Scientist: The target is large ribosomal subunit protein uL23: MLISPIVKKPLISEKSLLDAKLGIYTFIVDKRANKIEIAREIESLFKVNVTSIKTEIVKGKEKSVGKKRIKTRLADRKKARVRLKTGQSIELFEVGGK

The starting binder is: HPSHEELEREIRELERAIRAVIRLLQSLVRIRRELRELGASESDIRRVDRLFDDAWQRLIELQRQRNAVEAALAQ

Colleague: Every structure and outcome here comes from a computational prediction of the interface, and none has been confirmed by experiment.

Scientist: What happens if the binder takes arginine 33 to glycine in its first helix, with phenylalanine 52 to leucine and leucine 59 to valine in its second?

Colleague: That is a predicted loss. Binder Phe52 rests against target Pro10, and the smaller leucine lets go. Gly33 gives up arginine's glancing contacts, while Val59 only brushes the target. Reduced packing may be responsible, but the effects cannot be separated.

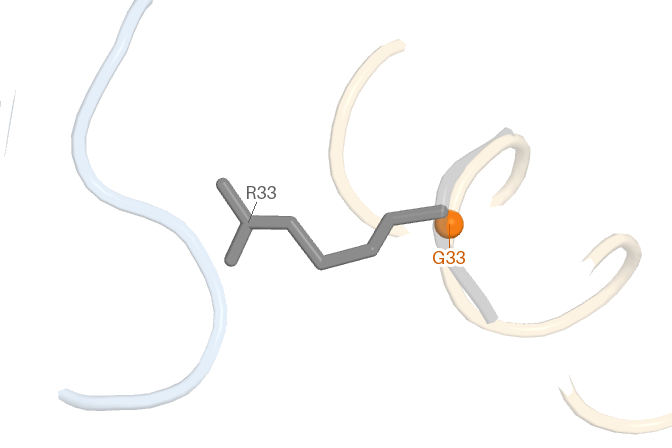
Arginine 33 to glycine, with the old binder overlaid on the new pose; close-ups show old side chains in gray, new ones in orange and target residues in blue, though none is near enough here. Only one of the repeated predictions is pictured each time, with dashes for its possible hydrogen bonds; only those that persist from model to model count as bonds in the text.

Scientist: What about aspartate 53 to asparagine, isoleucine 60 to glutamate and glutamate 70 to leucine, all in the second helix?

Colleague: The mutant scores far below the start, with no reliable placement on the target. Originally, binder Ile60 touches target Leu45, and Glu70 pairs with target Lys47. Putting charge into a hydrophobic contact while removing a salt bridge could explain it.

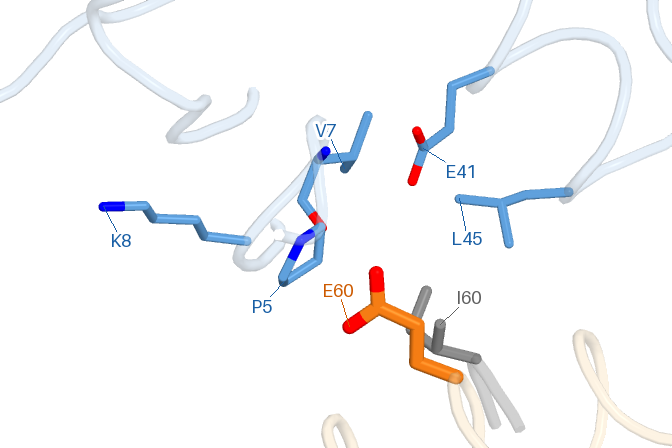
Isoleucine 60 to glutamate, with target Pro5, Glu41 and Leu45.

Scientist: And glutamine 26 to phenylalanine, glutamate 34 to glutamine and arginine 66 to lysine?

Colleague: They are predicted to be severely damaging, and the binding arrangement becomes uncertain. Binder Gln26, in the first helix, hydrogen bonds to the backbone of target Glu91 and Glu94. A phenylalanine side chain cannot do that, making it one plausible cause.

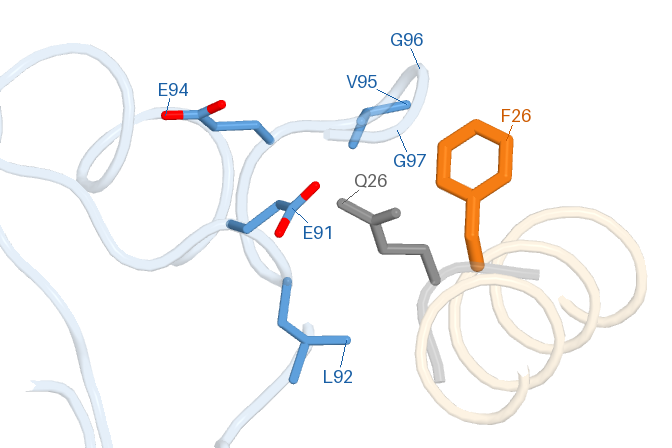
Glutamine 26 to phenylalanine, with target Glu91, Leu92, Glu94 and Val95.

Scientist: How do isoleucine 22 to valine, valine 29 to threonine and arginine 66 to lysine fare?

Colleague: Together they score below the start. Binder Val22 still meets target Glu91, and Thr29 keeps valine's contacts with target Ile12 and Val95. The visible difference is that Lys66 loses arginine's packing against target Lys47, though that need not be the cause.

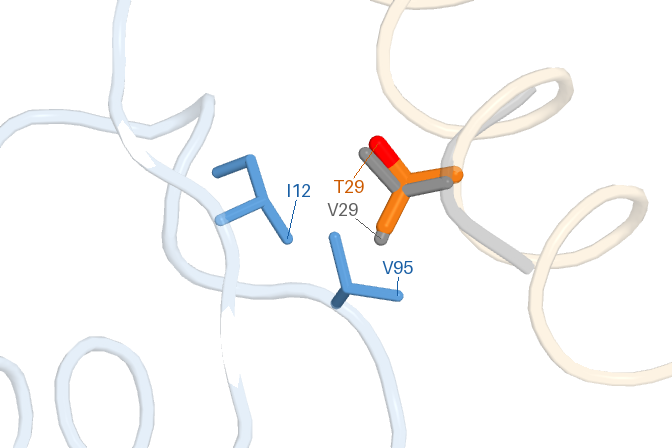
Valine 29 to threonine, with target Ile12 and Val95.

Scientist: What of isoleucine 22 to lysine, arginine 30 to isoleucine and phenylalanine 52 to tyrosine?

Colleague: A large predicted loss, with no trustworthy complex to inspect. Isoleucine cannot replace the hydrogen bond from binder Arg30 to the backbone of target Val95, and tyrosine adds a hydroxyl to the ring that meets target Pro10. Either might contribute, as might the new charge at 22.

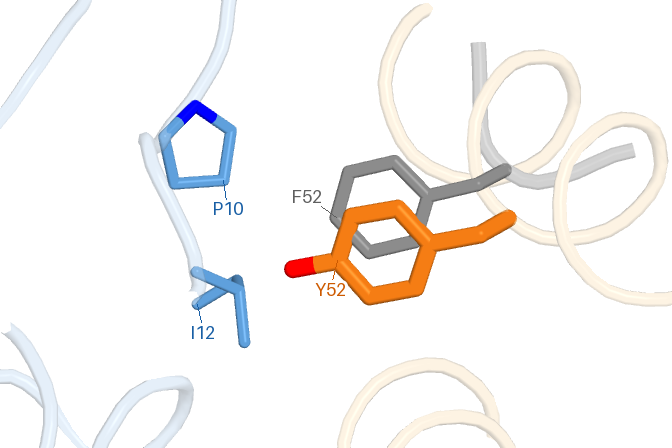
Phenylalanine 52 to tyrosine, with target Pro10 and Ile12.

Scientist: And arginine 64 to lysine alone, in the second helix?

Colleague: It is predicted to be tolerated, but brings no gain and is not kept. Binder Arg64 only grazes target Ile3 and Pro5, so little seems to be lost when lysine makes no lasting contact.

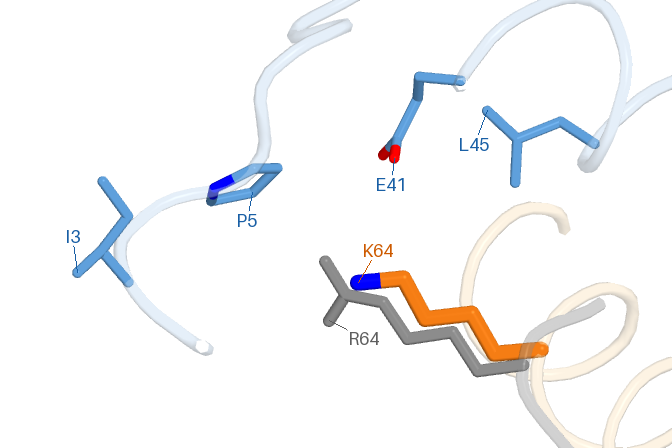
Arginine 64 to lysine, with target Ile3, Pro5, Glu41 and Leu45.

Scientist: What follows from glutamine 26 to arginine, phenylalanine 52 to tyrosine and glutamine 63 to arginine?

Colleague: This mutant scores far below the start and cannot be placed with confidence. Both binder glutamines hydrogen bond to target backbone, Gln63 at Leu45. Longer, charged arginines may fit those sites poorly, although the tyrosine could share the blame.

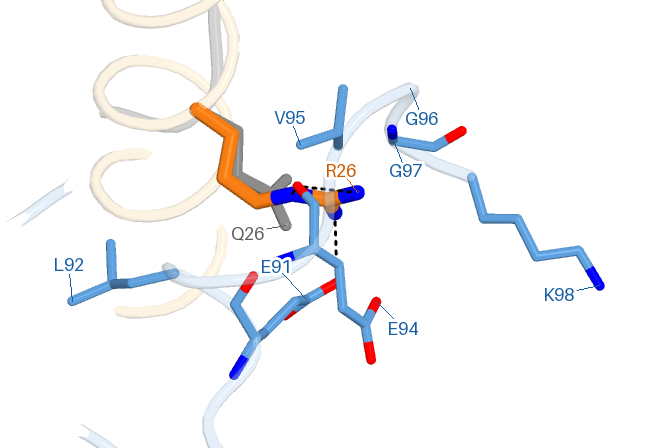
Glutamine 26 to arginine, with target Glu91, Leu92, Glu94 and Val95.

Scientist: How about glutamine 57 to phenylalanine, in the second helix?

Colleague: The prediction is essentially unchanged, so the start remains the running best. Binder Gln57 skims target Lys8, and the ring finds no stable partner. Polar contacts appear elsewhere, with target Glu41 and Ser44, without a net benefit.

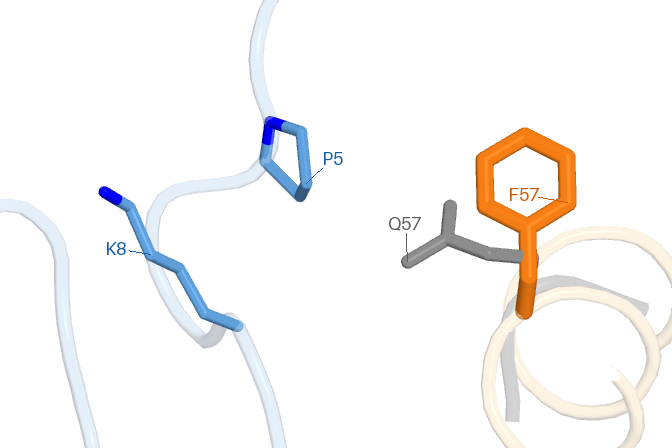
Glutamine 57 to phenylalanine, with target Pro5 and Lys8.

Scientist: And next door, tryptophan 56 to phenylalanine?

Colleague: That is a large predicted gain, and it becomes the running best. Binder Phe56 keeps tryptophan's packing against target Val7, Lys8, Lys9, Pro10, Phe46 and Leu92, while giving up a hydrogen bond to the Lys8 backbone. Binder Gln26 leaves target Leu92, but Gln63 now reaches target Phe46, Arg64 forms a salt bridge with target Glu41, and Asn67 bonds to the backbone of target Ser44. The smaller ring may let the helix settle better against this largely hydrophobic patch.

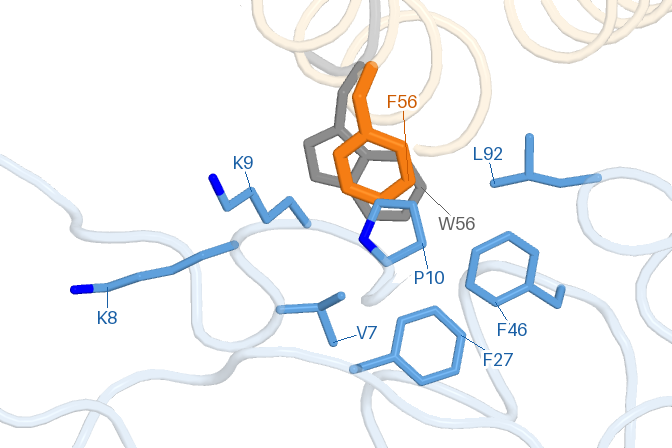
Tryptophan 56 to phenylalanine, with target Val7, Lys8, Lys9, Pro10, Phe46 and Leu92.

Scientist: On that background, what does isoleucine 60 to phenylalanine do, one helical turn along?

Colleague: It is predicted to be strongly damaging. The ring keeps target Leu45 and adds Pro5, but binder Gln63 loses target Phe46, and the salt bridge from Arg64 to target Glu41 breaks. The extra bulk probably disturbs how the neighboring residues sit.

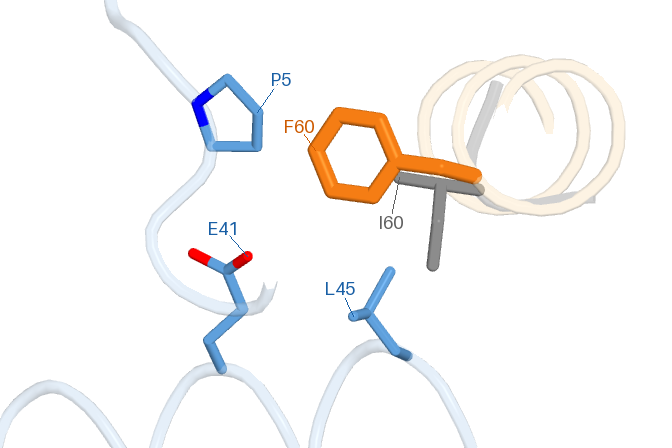
Isoleucine 60 to phenylalanine, with target Pro5, Glu41 and Leu45.

Scientist: What about isoleucine 18 to methionine, arginine 19 to lysine and arginine 33 to phenylalanine, all in the first helix?

Colleague: They score below the running best. Binder Lys19 gains a salt bridge with target Glu91, Phe33 lies against target Ser13, Glu14 and Leu17, and Met18 makes no lasting contact. Binder Arg66 loses a hydrogen bond to the backbone of target Leu45, but overall the contacts do not clearly explain the loss.

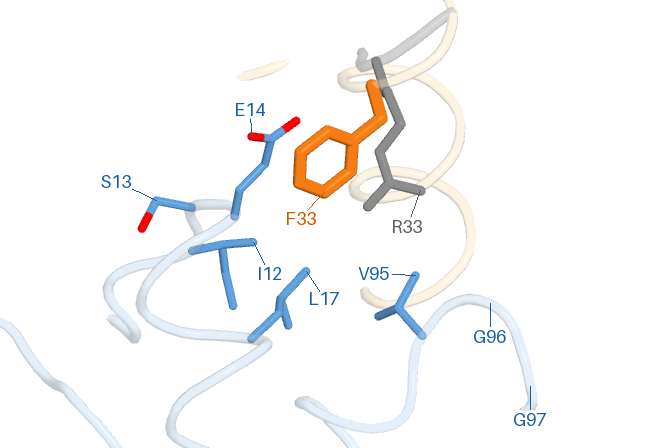
Arginine 33 to phenylalanine, with target Ser13, Glu14 and Leu17.

Scientist: And alanine 17 to leucine, arginine 19 to lysine and valine 29 to threonine, in the same helix?

Colleague: The combination is predicted to be advantageous, and all three join Phe56 in the running best. Binder positions 17 and 19 have no stable target contact before or after, while Thr29 keeps target Val95 and releases Ile12. Binder Ile22 and Gln26 replace Leu25 against target Leu92, and Gln26 leaves target Val95. That suggests a small shift of the helix, but no single substitution can take the credit.

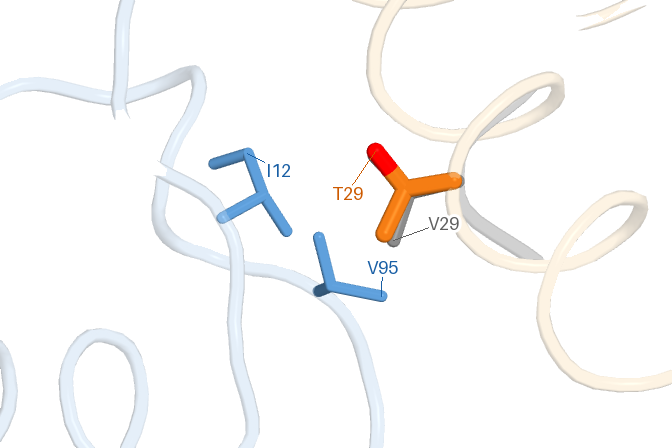
Valine 29 to threonine, with target Ile12 and Val95.

Scientist: How do isoleucine 18 to methionine, leucine 25 to methionine and isoleucine 60 to phenylalanine compare with that?

Colleague: They score far below it. Binder Met25 reaches target Leu92, and Phe60 spreads over target Pro5, Glu41 and Leu45. However, binder Gln57 and Gln63 lose their hydrogen bonds to target backbone, and Arg64 loses its salt bridge, again consistent with crowding at 60.

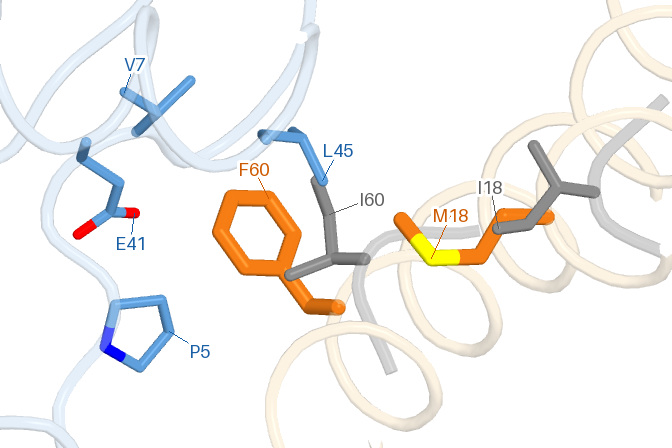
Isoleucine 60 to phenylalanine and isoleucine 18 to methionine, with target Pro5, Val7, Glu41 and Leu45.

Scientist: Suppose isoleucine 18 to methionine and isoleucine 60 to phenylalanine come with glutamate 34 to arginine instead?

Colleague: The predicted loss is again large. Binder Arg34 stays off the interface, Met18 grazes target Leu45, and Phe60 trades that leucine for target Pro5 and Glu41. The salt bridge from binder Arg64 disappears, as in both earlier Phe60 mutants.

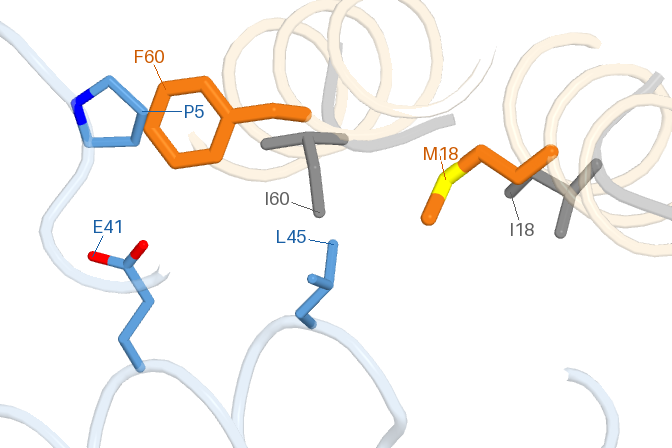
Isoleucine 60 to phenylalanine and isoleucine 18 to methionine, with target Pro5, Glu41 and Leu45.

Scientist: What does glutamate 42 to arginine do, early in the second helix?

Colleague: It is predicted to be neutral and is not carried forward. Neither side chain engages the target, which presumably explains why reversing the charge matters so little.

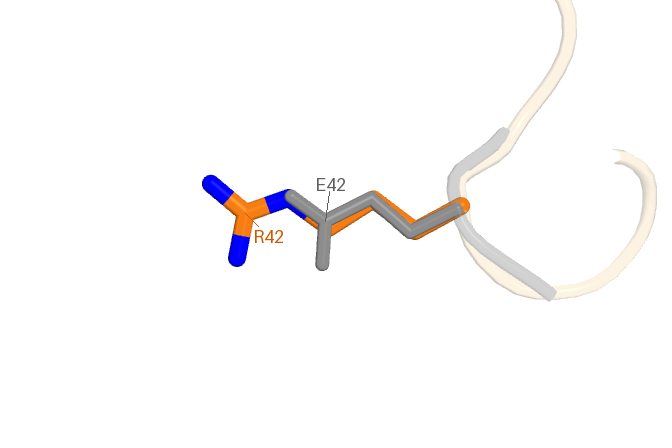
Glutamate 42 to arginine, with no target residue near enough to draw.

Scientist: And lysine 19 to arginine, phenylalanine 56 to tyrosine and arginine 66 to glutamate?

Colleague: That mutant is predicted to be highly damaging. Binder Tyr56 holds target Lys9, Pro10 and Leu92 but loses Val7, Lys8 and Phe46, perhaps because its hydroxyl suits the hydrophobic patch poorly. Binder Glu66 turns a like-charge pairing with target Lys47 into a salt bridge, yet gives up the hydrogen bond to the backbone of target Leu45. Binder position 19 remains unengaged.

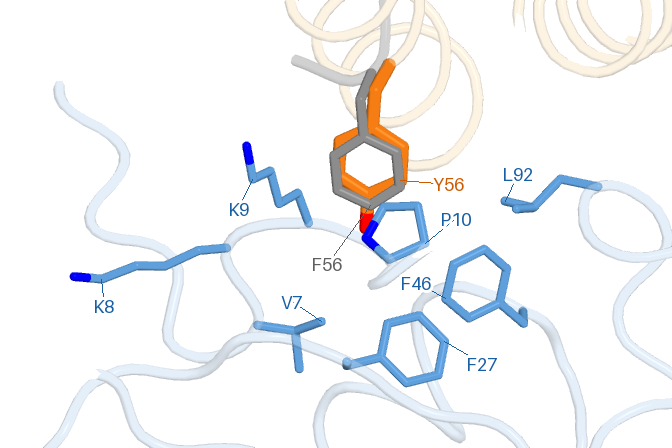
Phenylalanine 56 to tyrosine, with target Val7, Lys8, Lys9, Pro10, Phe46 and Leu92.

Scientist: What about arginine 33 to phenylalanine by itself?

Colleague: It scores level with the running best and is not adopted. Where arginine makes only fleeting contact, the ring lies against target Ile12, Ser13, Glu14 and Leu17. Covering this extra surface apparently adds little.

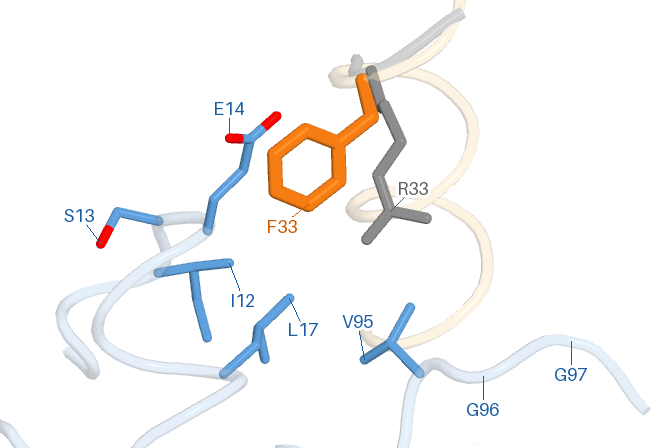
Arginine 33 to phenylalanine, with target Ile12, Ser13, Glu14 and Leu17.

Scientist: And arginine 33 to phenylalanine with leucine 38 to alanine and aspartate 49 to glutamate?

Colleague: They are predicted to be tolerated, with no gain, so the running best stands. Binder Phe33 meets target Ser13 and Leu17, while positions 38 and 49 stay out of contact. Binder Arg32 and Phe52 pick up target Ile12, and Leu25 replaces Ile22 and Gln26 against target Leu92, changes that may offset one another.

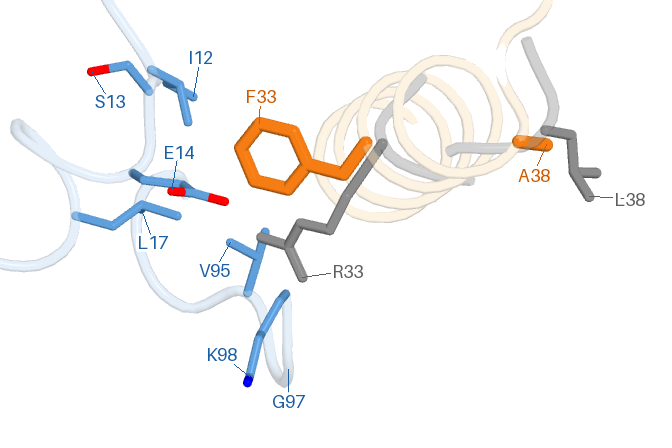
Arginine 33 to phenylalanine and leucine 38 to alanine, with target Ile12, Ser13 and Leu17.

Scientist: Which design is best overall?

Colleague: The one carrying alanine 17 to leucine, arginine 19 to lysine, valine 29 to threonine and tryptophan 56 to phenylalanine. It scores far above the start, with a confidently predicted interface: HPSHEELEREIRELERLIKAVIRLLQSLTRIRRELRELGASESDIRRVDRLFDDAFQRLIELQRQRNAVEAALAQ

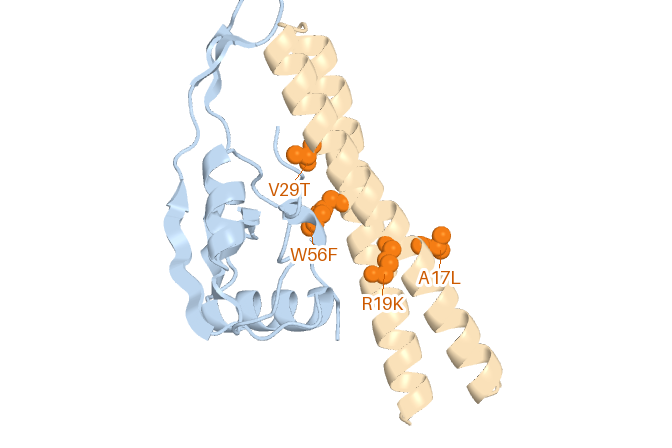
The final complex, with the target pale blue, the binder pale orange and the substituted side chains as orange spheres.

Scientist: So what does this target want from a binder?

Colleague: The predictions favor phenylalanine at binder position 56, against target Val7 through Pro10, Phe46 and Leu92, flanked by binder Phe52 on target Pro10 and the aliphatic Ile60 on target Leu45. From the first helix, binder Ile22 covers target Glu91 and Leu92, while Thr29 and Arg30 meet target Val95.

Around that packing, they favor amide side chains at binder positions 26, 57, 63 and 67 that hydrogen bond to target backbone, although 57 tolerates phenylalanine in the starting design. Binder Asp53, Arg64 and Glu70 complement target Lys9, Glu41 and Lys47, respectively.

They disfavor phenylalanine at 60 and the larger tryptophan at 56. Tyrosine at 56 and replacements of Gln26, Phe52 or Arg66 also accompany predicted losses, though those substitutions appear only in combinations. Added contacts do not guarantee a gain, and the predictions favor side chains that fit the hydrophobic patch while leaving the surrounding polar contacts intact.